# Editing a minibinder against an EF-hand protein

The target was a metazoan EF-hand domain-containing protein, possibly a single domain of a larger chain.

Target sequence: MAADQESSTAELQRRIKECFDIFDHECNKTIDVREVGTIVRSLNCCPSEGELGDILTEVEEEEPTGYIRFEKFEPVMLRILIERKYRPASEEAILKAFEILDTEKKEYLTVDEVQSFMTEEGEPFTQEEMDEMLSAAVDPDKGSVYYKDYAALMVVDDDTL

The starting design was a 63-residue minibinder.

Starting sequence: PRRPRPLTEEEKARLRALPPEELVRAAEENPGYDYSEVINDLLAPQPLAQLPYRRYDRRRARR

Structure prediction before any mutation:
């Protein structure tokens, strides 16, 4: 049991380093602070903007330089993964979120409704983000977002992480 | 009319701090408010544009 946890920890450490190294363009064990969110999401975490801010506070130097050292990043990210923080929302939560937006209770959302919600409320999607979402979510035969089917396609296998 | 009441900024901040499952439950238990802004904030960080593509590719590969 302890050996199994240590083996899993080593695997997580390798994955963290692999993702970090992709963005370490100067090969000096640093990355641009603007890449932290991308790396965190590449490790299958979905922090909100506020939560990403919390992560940045933990990994930055006391006097920020615009770069993040691997030595600061790795232990914070490892803790996040071991504690399973910022995991993607469950299929049930995503489905219920769409059901809340579907005030007519028609079990689908039109493209216009999705665009209105995602571009006019909260933190708006860019058009490029909206186009990517719609290309994946729109039923090709009906031209609307059948979000129950879409949410089911988004289920991540627990074993693949 | 079916015009839900707006949430105050304090109420929105409180809801945003909840885990997604708790936020959705709170919305279900307290209907009549306009949750669209906080629901969009819940959905925005989810990898909606990328996850179906990745799983779709796996499904095709298994064929």
């Amino acid at each position: 049991m302890a050996a199994d946890q240590e083996s899993s920890t080593a695997e997580l450490q390798r994955r963290i380093k692999e993702c970090f190294d992709i963005f370490d363009h100067e090969c000096n064990k640093t990355i641009d602070v603007r890449e932290v969110g991308t790396i965190v999401r590449s490790l299958n975490c979905c922090p909100s903007e506020g939560e990403l801010g919390d992560i940045l506070t933990e990994v930055e130097e006391e006097e920020p330089t615009g770069y993040i050292r691997f030595e600061k990043f790795e232990p914070v990210m490892l803790r996040i993964l071991i504690e399973r923080k910022y995991r993607p929302a469950s299929e049930e939560a995503i489905l219920k979120a769409f059901e809340i937006l579907d005030t007519e209770k028609k079990e689908y959302l039109t493209v216009d409704e999705v665009q209105s919600f995602m571009t006019e409320e909260g933190e708006p999607f860019t058009q490029e983000e909206m186009d990517e979402m719609l290309s994946a979510a729109v039923d090709p035969d009906k031209g609307s977002v059948y979000y129950k089917d879409y949410a089911a396609l988004m289920v991540v296998d627990d074993d693949t992480l | 009319p079916r015009r839900p009441r707006p949430l105050t900024e304090e109420e929105k901040a409180r809801l945003r701090a909840l885990p997604p499952e708790e936020l959705v439950r709170a919305a279900e238990e307290n209907p009549g408010y306009d949750y669209s802004e906080v629901i969009n904030d819940l959905l925005a960080p989810q990898p909606l544009a990328q996850l179906p593509y990745r799983r779709y590719d796996r499904r095709r590969a298994r064929r």

The site combined a hydrophobic surface, including target A97, F98, I100, L101 and M154, with nearby acidic residues such as target E121 and E129. At the start, the binder's second helix lay against the target stretch from A89 to I100, while its third helix presented I39, L43 and L48 to the hydrophobic surface.

All structures, and all verdicts on whether binding rose, fell or held steady, came from computation rather than measurement. Each candidate was made from, and compared with, the best design so far, called the baseline. Edits always refer to binder positions.

## 1. N40I

N40I was predicted to bind more tightly. In the third helix, N40 had touched only target E121. Isoleucine kept that contact and also reached target L101 and F117, probably suiting these nonpolar neighbours better than an amide. The pose shifted, and binder E37 no longer sat near the like charge of target E121. This candidate became the baseline.

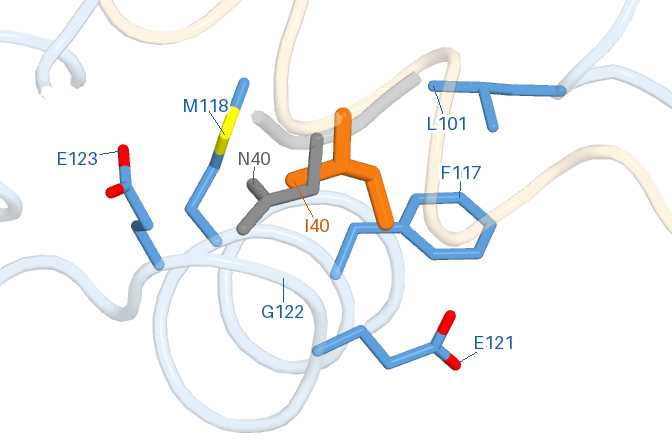
N40I beside target L101, F117 and E121, with the old side chain gray, the new one orange and target residues blue. In every panel, a dashed line is a polar contact in that particular model; only those that persist from model to model count as bonds in the text.

## 2. P20G+I40V

P20G+I40V left predicted affinity about the same. In the second helix, P20 had rested on target A89, whereas glycine only grazed target A93. V40 lost target L101 but held F117 and E121 and added M118, so a smaller branched side chain apparently still served. The baseline was retained.

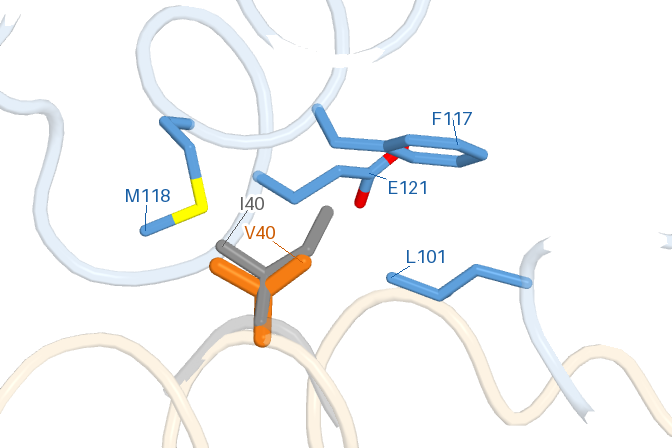
I40V with target L101, F117, M118 and E121.

## 3. R55I

Predicted affinity decreased with R55I. This loop arginine had formed a salt bridge with target E129, while isoleucine found no lasting partner. The pose shifted, also breaking the salt bridge from binder E28 to target K96. Losing a positive charge beside an acidic surface was the likely cost, and R55 stayed.

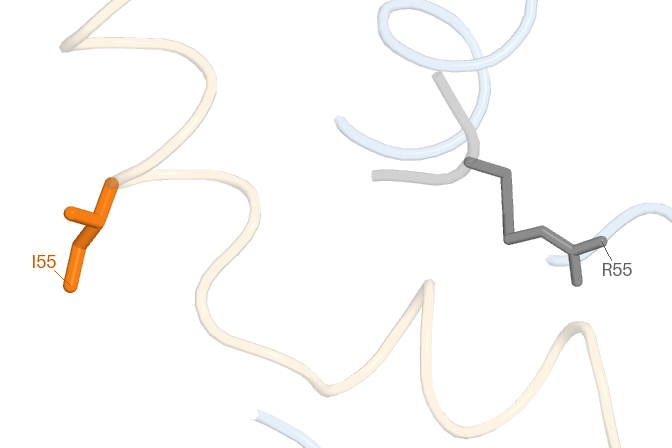
R55I, with the old binder laid onto the new pose and no target residue near enough to draw.

## 4. I40P+Q50E

I40P+Q50E was predicted to be severely damaging. The binder could no longer be placed reliably. I40 had packed against target L101, F117 and E121, while Q50, also in the third helix, had no persistent contact. Proline may have disrupted the helix, and glutamate added negative charge against an acidic target, but their effects could not be separated. Both were dropped.

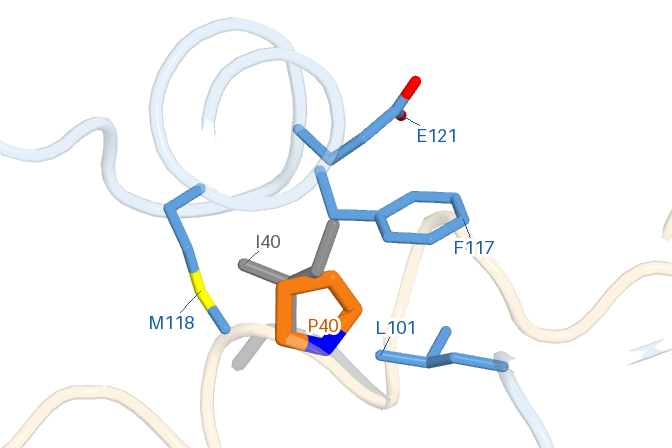
I40P with target L101, F117, M118 and E121.

## 5. D41H+L48P

D41H+L48P was predicted to bind far worse. D41 had touched target G122 and hydrogen-bonded to the backbone of target E123; histidine did neither. L48 had no stable contact in this baseline, and proline merely brushed target R41 in a different pose. The lost bond, a distorted third helix or both could have been responsible. Neither edit was kept.

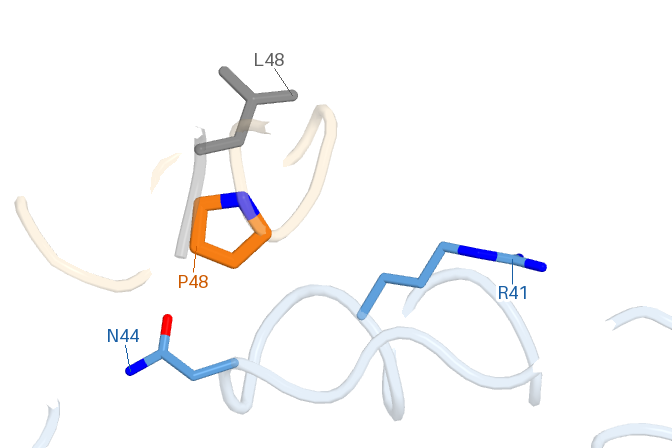
L48P near target R41 and N44, with the old binder laid onto the new pose.

## 6. L51M+R59N

Predicted affinity increased with L51M+R59N. In the loop after the third helix, L51 had touched only target E132, while methionine spanned target E129, E132 and M133. Its longer, flexible chain plausibly fitted along that helix better. Position 59, in the fourth helix, had no consistent contact before or after. The pose shifted, bringing binder P47 onto target F125. Both edits entered the baseline.

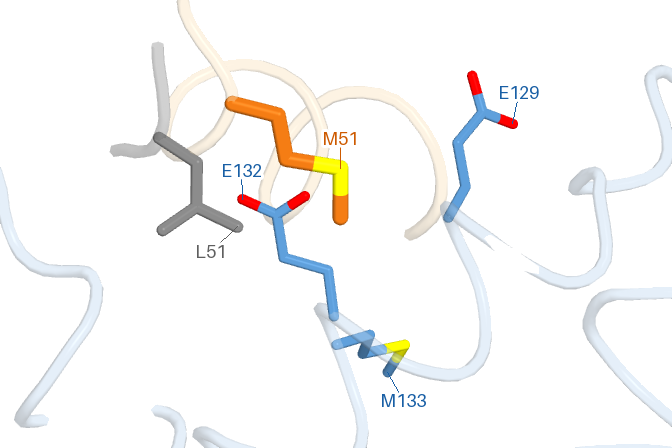
L51M with target E129, E132 and M133.

## 7. M51W+R60L

M51W+R60L was predicted to bind more weakly. Tryptophan gave up methionine's packing and only skimmed target E132. In the fourth helix, leucine lost the contact R60 had made with target E49 and its salt bridge with target E129. An ill-fitting ring or the missing charge could each explain the decline. The baseline stood.

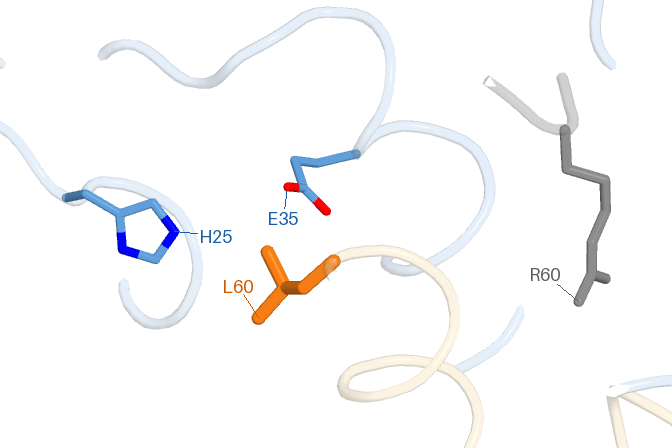
R60L near target H25 and E35, with the old binder laid onto the new pose.

## 8. Q46E

Q46E caused a large drop in predicted affinity. In the third helix, Q46 had hydrogen-bonded to the backbone of target A89 and packed against target A89, I94 and M154. With glutamate, no dependable pose emerged. Although similar in size, glutamate lacks the amide's hydrogen-bond donor and probably placed a charge in unsuitably nonpolar surroundings. Q46 was retained.

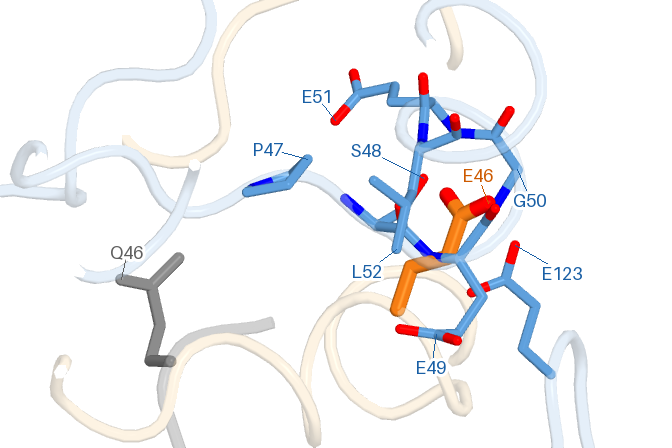
Q46E, with the variant laid onto the earlier design's pose, near target residues P47 to L52 and E123.

## 9. L43Y

L43Y was predicted to bind much more weakly. From the third helix, L43 had nestled among target I94, A97 and F98, and the tyrosine variant had no convincing placement. This hydrophobic pocket probably lacked room for a larger ring with a polar hydroxyl. Leucine stayed.

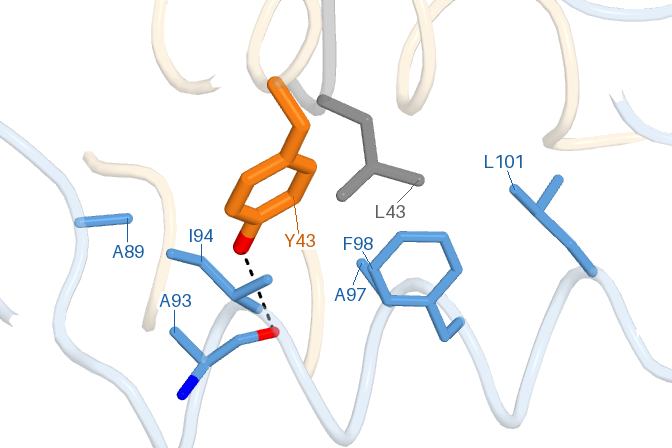
L43Y with target A89, A93, I94, A97, F98 and L101.

## 10. P45H

P45H was predicted to be damaging. P45, in the third helix, had lain against target C46, P47 and S48. Histidine kept only S48 of these and added a hydrogen bond to target E123. As the pose shifted, binder P47 left target F125, M133 and M154. The new bond apparently did not repay the lost packing, and the edit was discarded.

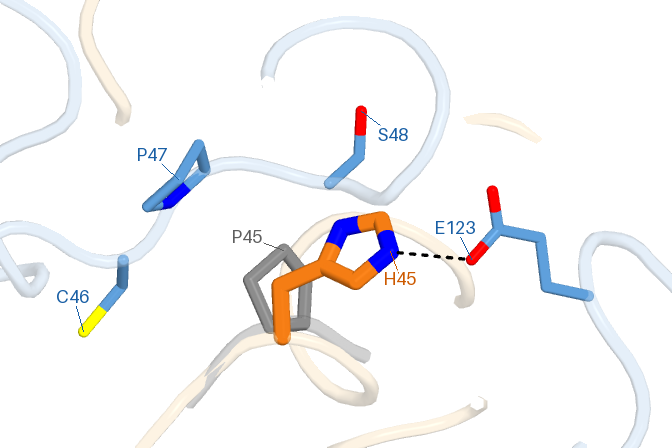
P45H with target C46, P47, S48 and E123.

## 11. E37Q+M51G

E37Q+M51G was predicted to bind worse. Position 37, in the third helix, stayed in marginal contact with target E121. Glycine, having no side chain, lost all of methionine's packing on target E129, E132 and M133. That seemed the likelier cause, although the edits were not separated. The baseline was unchanged.

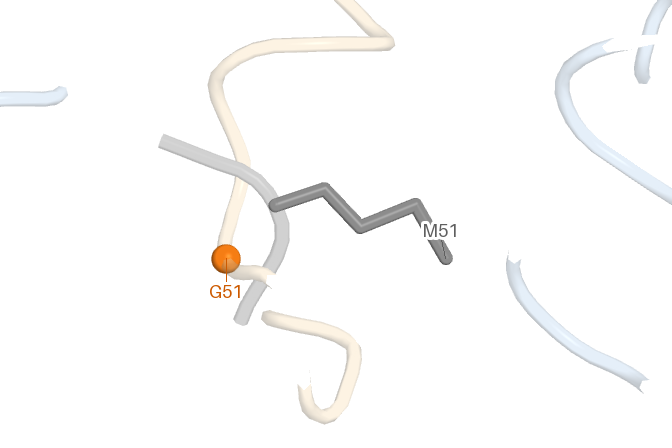
M51G, with the old binder laid onto the new pose and no target residue within drawing range.

## 12. M51L

Predicted affinity fell with M51L. The restored leucine did not maintain methionine's contacts with target E129, E132 and M133. Because N59 remained, this reversal isolated position 51 and supported a real contribution from methionine in candidate 6, probably through its reach and flexibility. M51 was kept.

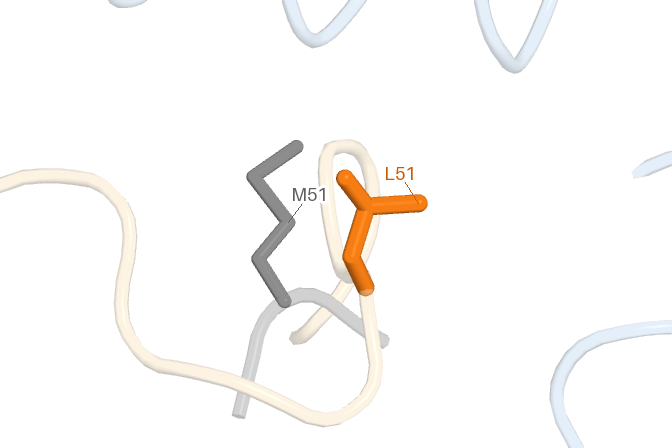
M51L, with the old binder laid onto the new pose and no target residue close enough to show.

## 13. P47I+Q50R

P47I+Q50R was predicted to bind better. Both positions lay in the third helix. Isoleucine met the same target residues as proline, F125, M133 and M154, perhaps filling the space more fully. Q50 had only grazed target E132 and M154, whereas arginine packed against M154 and hydrogen-bonded to its backbone. Neither edit could be credited alone, and together they formed the new baseline.

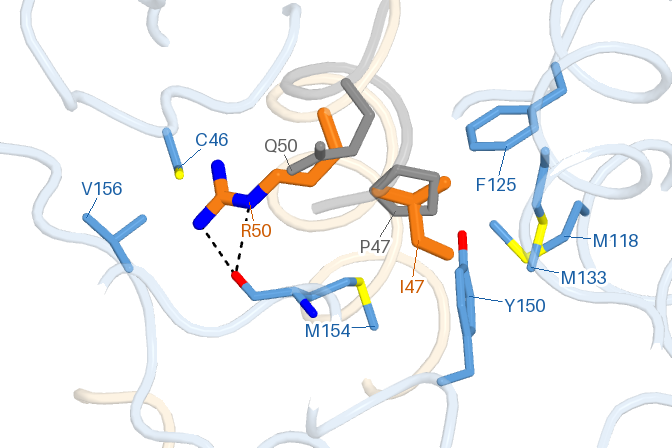
P47I+Q50R with target F125, M133, Y150 and M154 among the surrounding residues.

## 14. E28D+D41N

E28D+D41N was predicted to be tolerated, with no clear gain. In the second helix, aspartate turned a glancing contact with target K96 into a salt bridge. D41 by now only brushed target G122 and E123, and asparagine likewise brushed G122. Both positions seemed peripheral, and the baseline stayed.

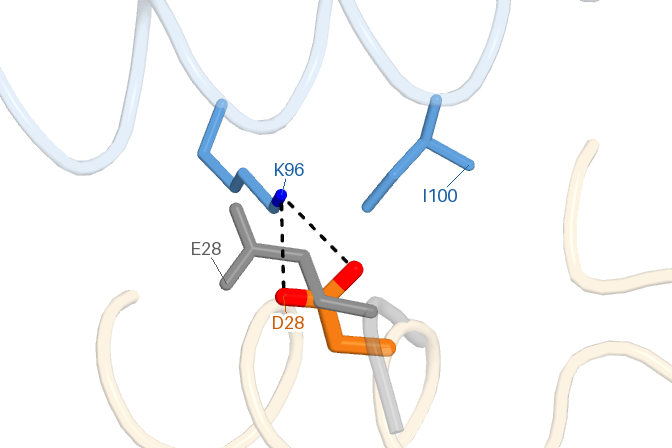
E28D with target K96 and I100.

## 15. I40V

I40V alone made little difference to predicted affinity. Valine lost target L101 but preserved the packing on target F117, M118 and E121. As in candidate 2, either branched hydrophobic residue appeared adequate. I40 remained.

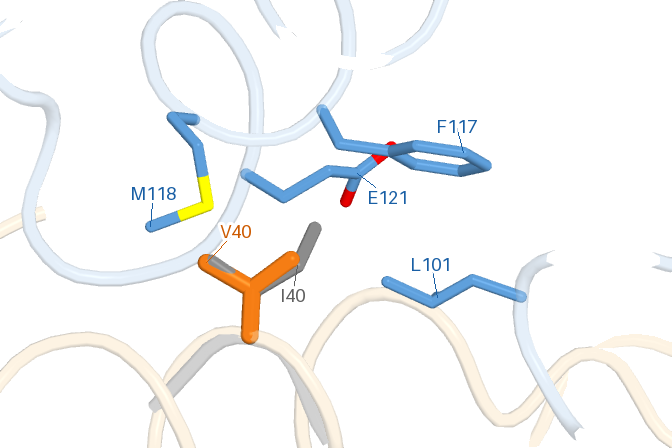
I40V beside target L101, F117, M118 and E121.

## 16. A49R+Y53L

A49R+Y53L was predicted to bind about as well as the baseline. In the third helix, A49 had touched only target C46. Arginine added packing on target R41 and P88, hydrogen bonds to target N44 and the M154 backbone, and a salt bridge with target D158. Meanwhile, loop position 53 lost its contact with target T38, and binder R54 lost its salt bridge with target E49. Gains and losses may have cancelled, and neither edit was adopted.

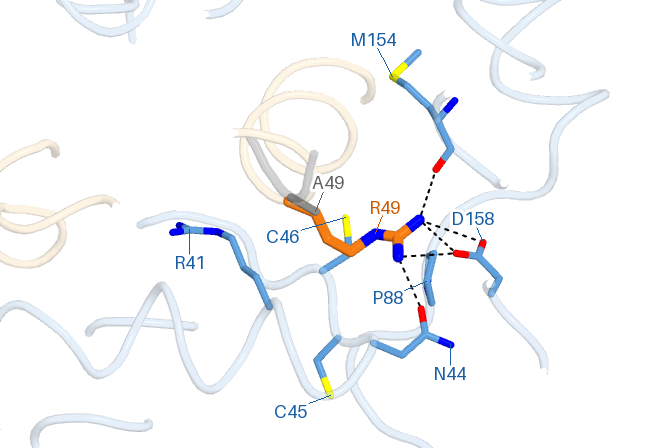
A49R with target R41, N44, C46, P88, M154 and D158.

## The resulting design

The best design was candidate 13, carrying N40I+P47I+Q50R+L51M+R59N. It was predicted to bind far better than the start, with a confidently modelled interface.

Final sequence: PRRPRPLTEEEKARLRALPPEELVRAAEENPGYDYSEVIIDLLAPQILARMPYRRYDRNRARR

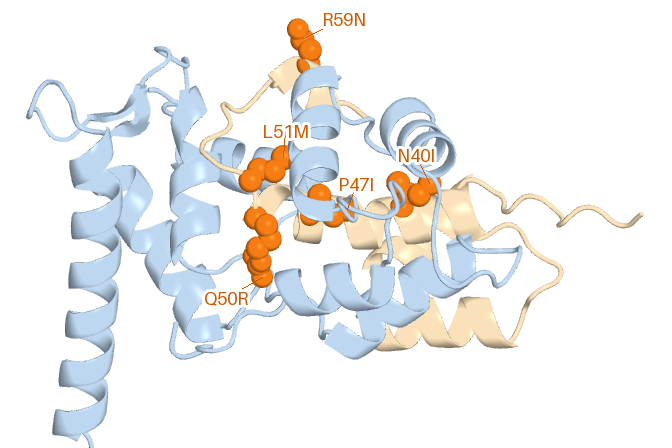
The whole final complex, with the target pale blue, the binder pale orange and side chains that differ from the start as orange spheres.

## What this target wanted from a binder

The predictions favored a third helix with well-fitted nonpolar side chains: isoleucine or valine at 40 against target F117 and M118, leucine at 43 against target I94, A97 and F98, and proline at 45 against the target loop around C46. Binder Q46 supplied a neutral amide to the backbone of target A89, and methionine at 51 suited the surface around target M133. Binder I47 and R50, both meeting target M154, were favored as a pair.

Beyond that core, the predictions favored keeping arginines near the target's glutamates, with the clearest evidence at binder position 55. They disfavored tyrosine at 43, histidine at 45, glutamate at 46 and leucine at 51. Tryptophan or glycine at 51, leucine at 60, and proline at 40 or 48 also accompanied predicted losses, though only in paired edits. Extra polar contacts did not by themselves raise predicted affinity, particularly when existing packing was given up.